# Side-chain swaps in a minibinder against an Entomospira PRD domain-containing protein

A phenylalanine sits beside a glutamate on one helix of the target, a PRD domain-containing protein from Entomospira, placing an aromatic ring next to a negative charge. A 74-residue minibinder was modelled against this site and edited stepwise, each variant being compared with the best design so far, the current lead. All structures and binding effects described here were computed, not observed in experiments.

Target sequence: MDRFNVLRSGGVIDRDTYEQLIRILDKLEIHRDLPISDENGSGLMVYLGLMLMRFKRNEVSAPMASELFEEFKVHKSYYSIALEVIEEIEAMIDLHIPESERQYLVANIFTILDPDGKK

Starting binder: HPWFRVLAAERTGPNTVTAEIETSRGKRVRVTAKNLSAEEVREALDLLQDAARKNERSPEILTIIGLFMHARAR

Structure prediction before any mutation:
Amino acid sequence: MDRFNVLRSGGVIDRDTYEQLIRILDKLEIHRDLPISDENGSGLMVYLGLMLMRFKRNEVSAPMASELFEEFKVHKSYYSIALEVIEEIEAMIDLHIPESERQYLVANIFTILDPDGKK
Amino acid sequence: HPWFRVLAAERTGPNTVTAEIETSRGKRVRVTAKNLSAEEVREALDLLQDAARKNERSPEILTIIGLFMHARAR
Repeated sequence: MDRFNVLRSGGVIDRDTYEQLIRILDKLEIHRDLPISDENGSGLMVYLGLMLMRFKRNEVSAPMASELFEEFKVHKSYYSIALEVIEEIEAMIDLHIPESERQYLVANIFTILDPDGKK
Repeated sequence: HPWFRVLAAERTGPNTVTAEIETSRGKRVRVTAKNLSAEEVREALDLLQDAARKNERSPEILTIIGLFMHARAR
């Protein structure tokens, strides 16, 4: 079952947010030349949707465990690119993304940057 | 490469799910999702226990965890 559709049918992500997500992902693909596919982009799309709905409720996610996040920081090139992508998202939504949300965005952007993740 | 796998997941409170995650270097880290509704507990357990049964390193693991790692603004 498509996890994104289950969350949407449960009222987790409204239609306006869904349409905004599509525009954000389209612009990222064009401007950053990100190789977004249905397989590697679903995590980013779902996470962004949930994050945007949290912002509507004045909420933020709990931070990622530091031991998990350290694994992303050691990959300097991908980490730097992920931060640039996050800055572009901030510009598109005209909001600062809190650190706890950025950590999970980094993880989801990594899945796009390294599609060979030796699935 | 930072793909992780779920070793186990269980309900550790009425609103809480805990998962044991193995990092790419074999380190075991416990992650706890708190403040979940009853429906969210069932969903988190279903997804995390399914991931544990698959026993595969997957980029989806952190997406699943991120779905349920929420707290109210302070």

The starting binder laid its strands against the target's Leu68, Glu71 and Phe72, while its second helix and trailing loop reached toward the target's Tyr104 and Ala62.

## Trp3 to His, Ser24 to Asn and Gly66 to Tyr

The binder's loop residue Trp3 rested on the target's Thr111 and Gly117, hydrogen-bonding to the latter's backbone. Ser24 hydrogen-bonded to the target's Glu71, and Gly66, in the second helix, grazed its Tyr47, Arg54 and Tyr104. The swaps rendered the binder less sticky toward the target in the prediction. No reliable placement emerged, so crowding by the new tyrosine is only one possible cause.

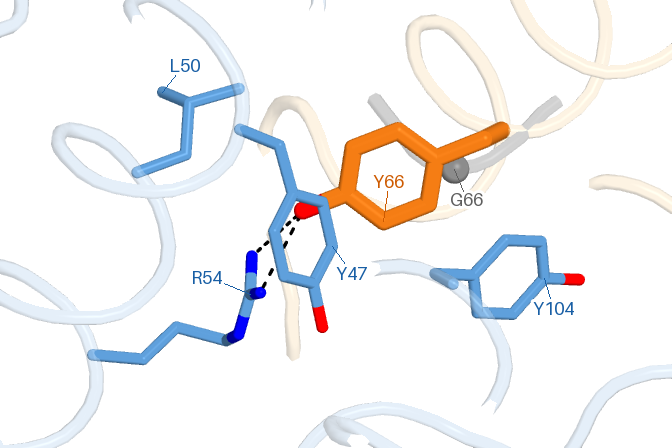
Gly66 to Tyr near the target's Tyr47, Leu50, Arg54 and Tyr104, with the old residue gray, the new one orange and target residues blue. Here and below, any dashes link polar atoms that lie close in one sampled model; some don't hold up in repeat predictions, and the text doesn't count them.

## Thr23 to Asp, Leu62 to Glu and Ala71 to Gly

The binder's Thr23, on the second strand, hydrogen-bonded to the target's Glu71. Helical Leu62 lay against the target's Met64, Phe72 and Ala107, and Ala71 paired backbones with its Val60. Against the current lead, this variant lost on predicted affinity. Its position was also uncertain. Placing acids beside a glutamate and within a nonpolar patch could each be costly, but neither was tested alone.

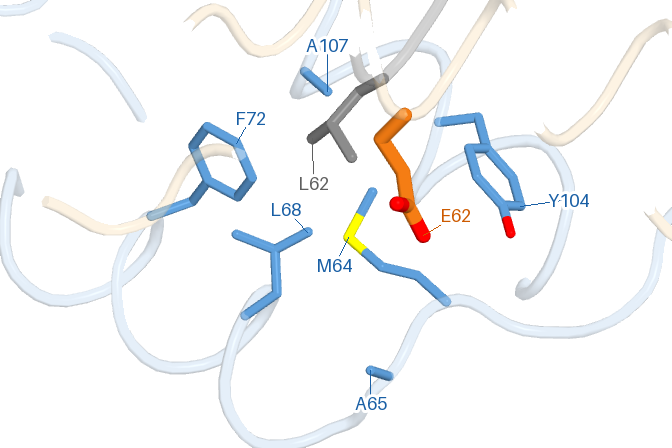
Leu62 to Glu among the target's Met64, Leu68, Phe72 and Ala107.

## Leu67 to Val

Leu67, in the binder's second helix, touched the target's Leu50. According to the prediction, valine made the binder no better or worse at holding the target. It kept that contact and added the target's Tyr47, suggesting that either aliphatic side chain would serve. The starting design remained the current lead.

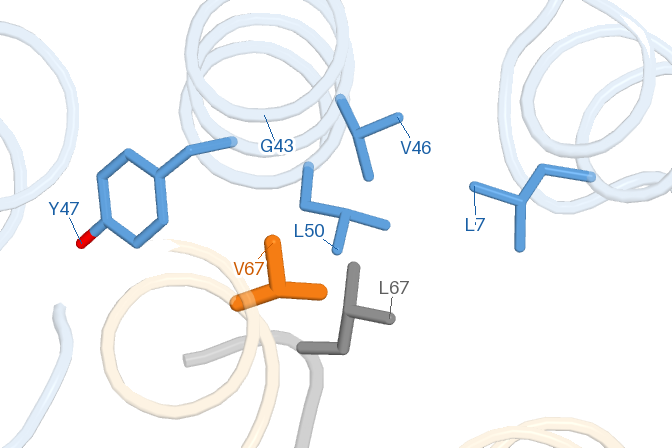
Leu67 to Val beside the target's Tyr47 and Leu50.

## Pro2 to Ile and Gly66 to Leu

The binder's Pro2, in the opening loop, met the target's Glu71, Phe72 and Phe110, while Gly66 made only glancing contact. With both swaps in place, the binder roughly matched the current lead in modelled binding, and neither was kept. Ile2 exchanged the target's Glu71 for His75 and a backbone hydrogen bond to Asp114, and Leu66 reached its Tyr104. The binder also shifted and lost Ser24's hydrogen bond, perhaps offsetting these additions.

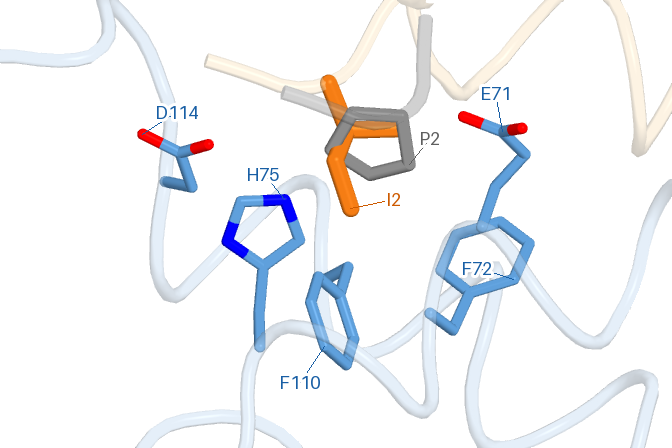
Pro2 to Ile near the target's Phe72, His75, Phe110 and Asp114.

## His70 to Lys

His70, in the binder's trailing loop, brushed the target's Arg54, Val60, Ser61 and Ala62. Predicted binding with lysine improved greatly, and this variant became the current lead. Lys70 itself only skimmed the target's Val60 and Ala62, so its contacts do not explain the gain. A flexible side chain may have let the loop settle, since the binder's Ala71 now touched the target's Ala62.

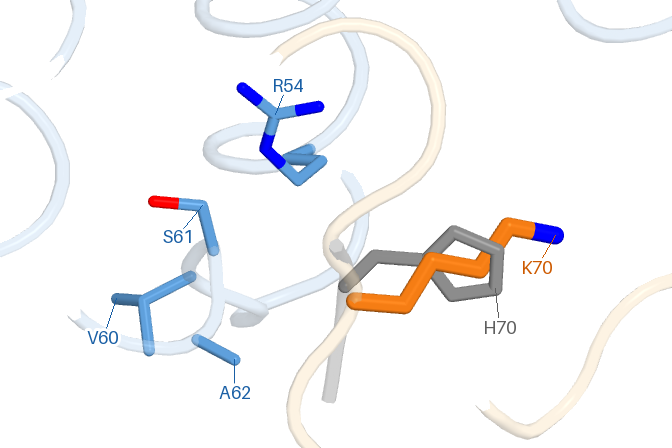
His70 to Lys beside the target's Arg54, Val60, Ser61 and Ala62.

## Arg57 to Lys, Pro59 to Ile and Thr63 to Val

The binder's loop residue Arg57 had no lasting contact. In the second helix, Pro59 touched the target's Phe72, and Thr63 its Ala107 and Asn108. Together the swaps rendered the binder stickier toward the target in the model, and all were carried forward. Ile59 spread across the target's Phe72, Ala107, Phe110 and Thr111, Val63 retained its Asn108, and Lys57 remained unengaged. Fuller coverage of this largely nonpolar surface is a plausible reason, although no swap was isolated.

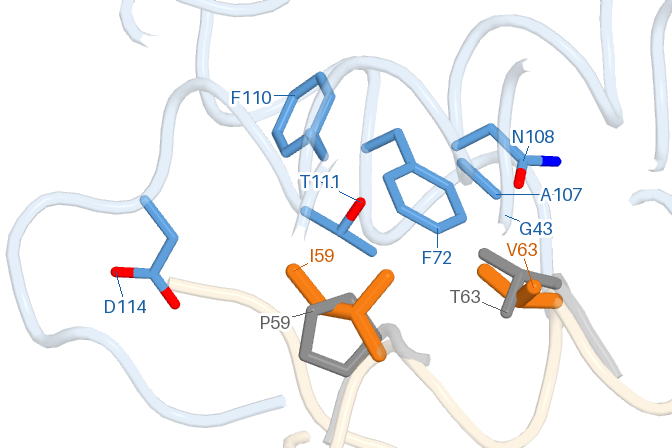
Pro59 to Ile and Thr63 to Val against the target's Phe72, Ala107, Asn108, Phe110 and Thr111.

## Lys70 to Phe and Ala73 to Leu

In the binder's trailing loop, Lys70 lay lightly on the target's Val60 and Ala62, and Ala73 on its Asn58 and Glu59. Against the current lead, the variant lost heavily on computed affinity. Phe70 pressed against the target's Ser61, Ala62 and Tyr104, while Leu73 hardly engaged. The binder's Met69 lost its packing and Ala71 its backbone hydrogen bond, suggesting that the added bulk displaced the loop.

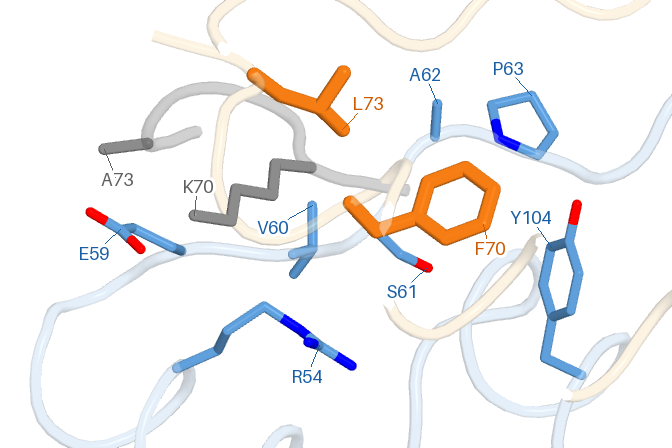
Lys70 to Phe and Ala73 to Leu near the target's Val60, Ser61, Ala62 and Tyr104.

## Arg25 to Asn, Val31 to Tyr and Glu60 to Lys

The binder's loop residue Arg25 formed a salt bridge with the target's Glu71. Val31, on the third strand, grazed the target's Leu68, and helical Glu60 its Thr111. According to the prediction, these swaps made the binder much worse at holding the target. Asn25 offered a neutral hydrogen bond instead, Tyr31 met the target's Ala65 and Leu68, and Lys60 stayed marginal. The lost salt bridge may have mattered, as may a positive charge near the target's Arg3, which Glu60 had paired with in the starting design.

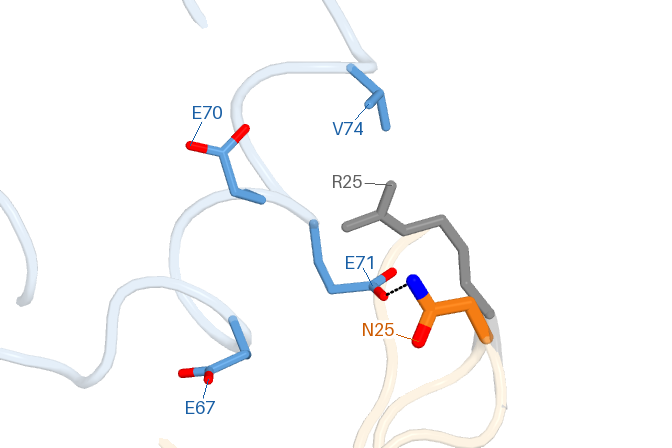
Arg25 to Asn near the target's Glu67, Glu70 and Glu71.

## Phe4 to Met

Phe4, on the binder's first strand, nestled against the target's Leu68, Glu71 and Phe72. With methionine in place, the binder was predicted to underperform the current lead by a wide margin. Met4 touched the same residues, so the difference presumably lay in fit, with a flexible chain replacing a broad, rigid ring.

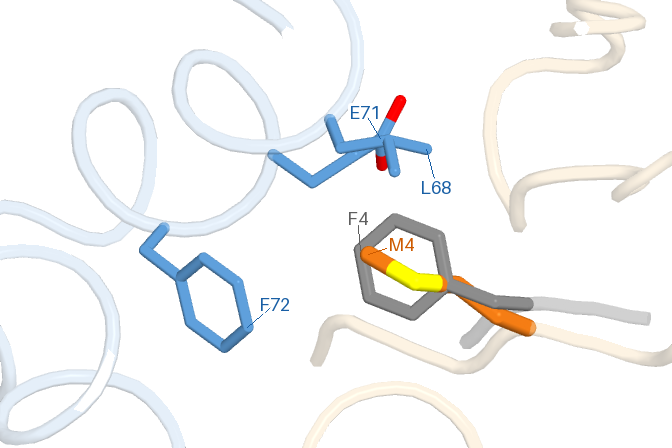
Phe4 to Met against the target's Leu68, Glu71 and Phe72.

## Pro2 to Leu and Lys27 to Arg

The binder's Pro2 now lay against the target's Glu71, Phe72, His75 and Phe110, while Lys27, on the third strand, had no persistent partner. Modelled binding with these swaps improved, making this variant the current lead. Leu2 kept proline's neighbours, and Arg27 formed a salt bridge with the target's Glu71, although Ser24 lost its hydrogen bond there. Either the charge pair or a snugger leucine could account for the gain.

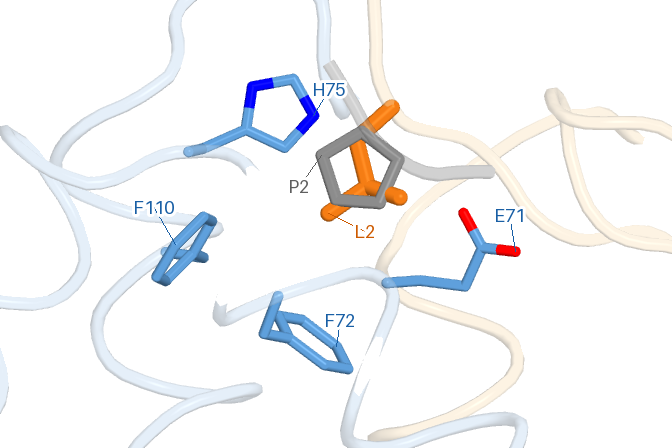
Pro2 to Leu beside the target's Glu71, Phe72, His75 and Phe110.

## Phe4 to Leu

The binder's Phe4 still covered the target's Leu68, Glu71 and Phe72. Leucine rendered the binder far less sticky toward the target in the calculation. Leu4 scarcely reached even the target's Leu68. Taken with the methionine variant, this suggested that the position needed the size and shape of the ring as well as its hydrophobicity.

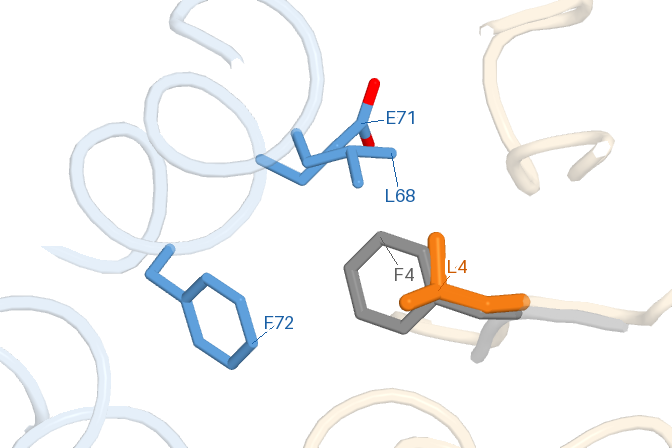
Phe4 to Leu near the target's Leu68, Glu71 and Phe72.

## Ile59 to Phe

The binder's Ile59 contacted the target's Phe72, Phe110, Thr111, Asp114 and Gly117, sharing a backbone hydrogen bond with the glycine. Against the current lead, the phenylalanine variant lost badly on predicted affinity. Phe59 kept the same neighbours but lacked the hydrogen bond, perhaps because the ring was too large for the backbones to meet.

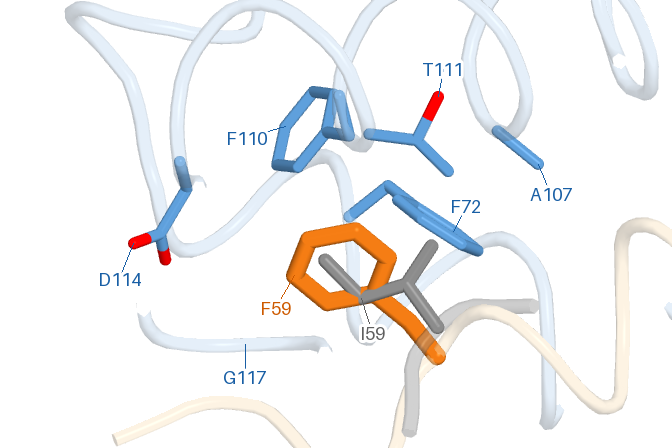
Ile59 to Phe among the target's Phe72, Phe110, Thr111, Asp114 and Gly117.

## Glu43 to Phe and Ala71 to Ile

Glu43, in the binder's first helix, touched the target's Arg8 and hydrogen-bonded to its backbone, while Ala71 rested on the target's Val60. According to the prediction, the swaps left the binder far worse at holding the target. Phe43 found no stable partner. Ile71 paired backbones with the target's Val60 and reached its Ser61 and Ala62, but the binder's Met69 lost its backbone bond to Ala62. Either broken hydrogen bond could have contributed.

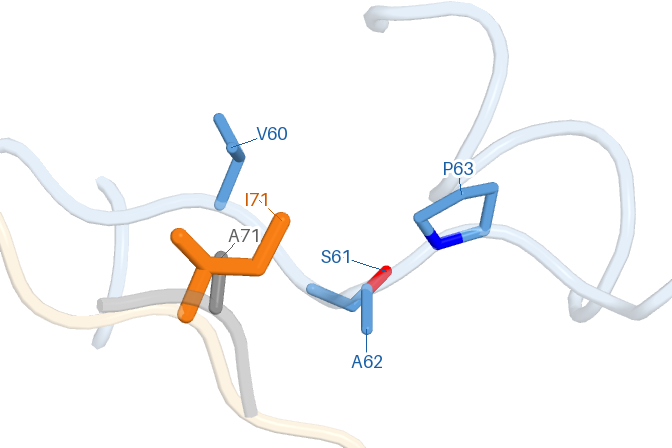
Ala71 to Ile along the target's Val60, Ser61, Ala62 and Pro63.

## His1 to Arg

The binder's terminal His1 only just reached the target's Asp116. With arginine in place, the binder about matched the current lead in expected affinity, and the swap was not retained. Arg1 lay against that aspartate without forming a salt bridge; a mobile chain end may gain little from such contact.

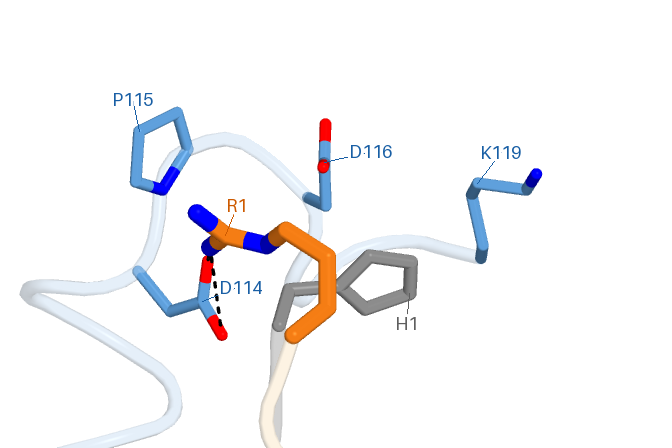
His1 to Arg near the target's Asp114, Asp116 and Lys119.

## Glu60 to Pro

In the current lead, the binder's Glu60 formed a salt bridge with the target's Arg3. Computed binding with proline worsened sharply. Pro60 touched the target's Thr111 instead, and the neighbouring Ile59 moved from that residue toward Ala107. Loss of the acid, shared with the earlier lysine variant, was a likely cause, though proline may also have distorted the helix.

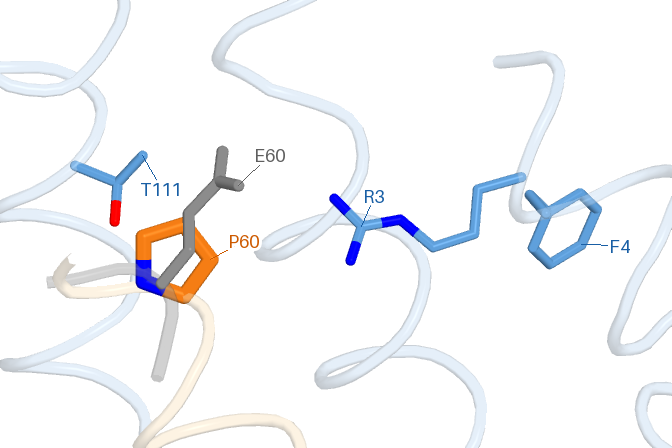
Glu60 to Pro near the target's Arg3, Phe4 and Thr111.

## Glu40 to Lys, Leu47 to Val and Arg74 to Ala

In the binder's first helix, Glu40 touched the target's Ser9, whereas Leu47, like the terminal Arg74, made no consistent contact. The swaps were predicted to render the binder less sticky toward the target. None of the new side chains engaged steadily. The binder's Leu67 and Lys70 gained contacts, but Met69 lost its backbone bond to the target's Ala62, hinting at an indirect rearrangement that cannot be assigned to one swap.

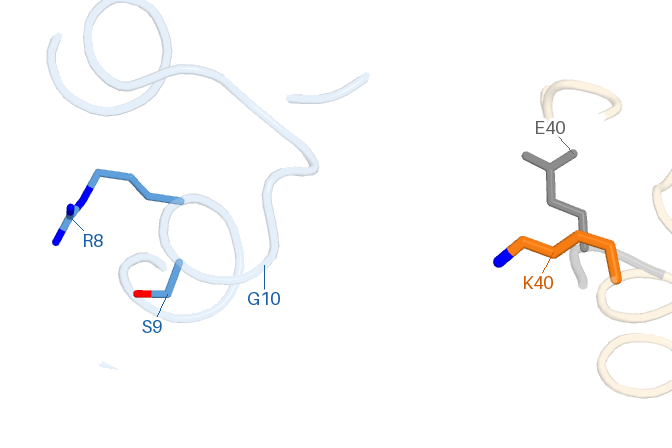
Glu40 to Lys near the target's Arg8, Ser9 and Gly10.

## The resulting binder and its site

The best design combined Pro2 to Leu, Lys27 to Arg, Arg57 to Lys, Pro59 to Ile, Thr63 to Val and His70 to Lys. Its interface was modelled with confidence, and its predicted binding far exceeded that of the start.

Final binder: HLWFRVLAAERTGPNTVTAEIETSRGRRVRVTAKNLSAEEVREALDLLQDAARKNEKSIEILVIIGLFMKARAR

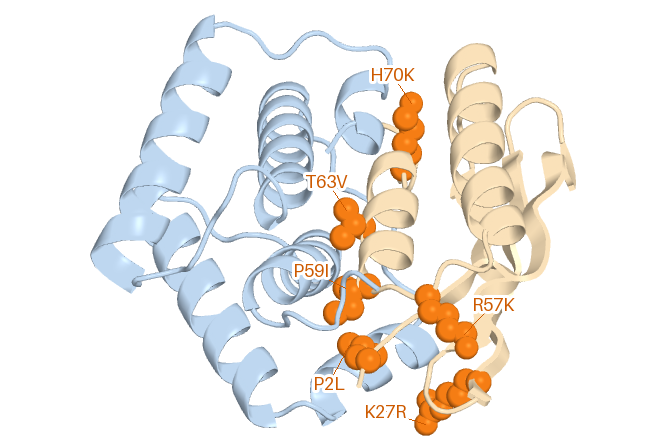
The whole final complex, with the target pale blue, the binder pale orange and side chains that differ from the start as orange spheres.

The predictions favored closely fitted nonpolar side chains over the target's Leu68, Phe72 and Phe110: phenylalanine at binder position 4, isoleucine at 59 and, less certainly, leucines at 2 and 62. Around this core, the favored designs offered the target's Glu71 a hydrogen bond from Thr23 and positive charges at 25 and 27, while Glu60 and Glu43 met the target's Arg3 and the backbone of its Arg8. Lysine at binder position 70 gave the largest predicted gain, in a loop that paired through Met69 with the backbone of the target's Ala62. Binder positions 1 and 67 tolerated the swaps tried.

The predictions argued against methionine or leucine at position 4, phenylalanine at 59 and proline at 60. Evidence from combined swaps also cautioned against acids facing the target's Glu71 or its nonpolar patch, and against bulk in the trailing loop, where added contacts came with lost backbone hydrogen bonds.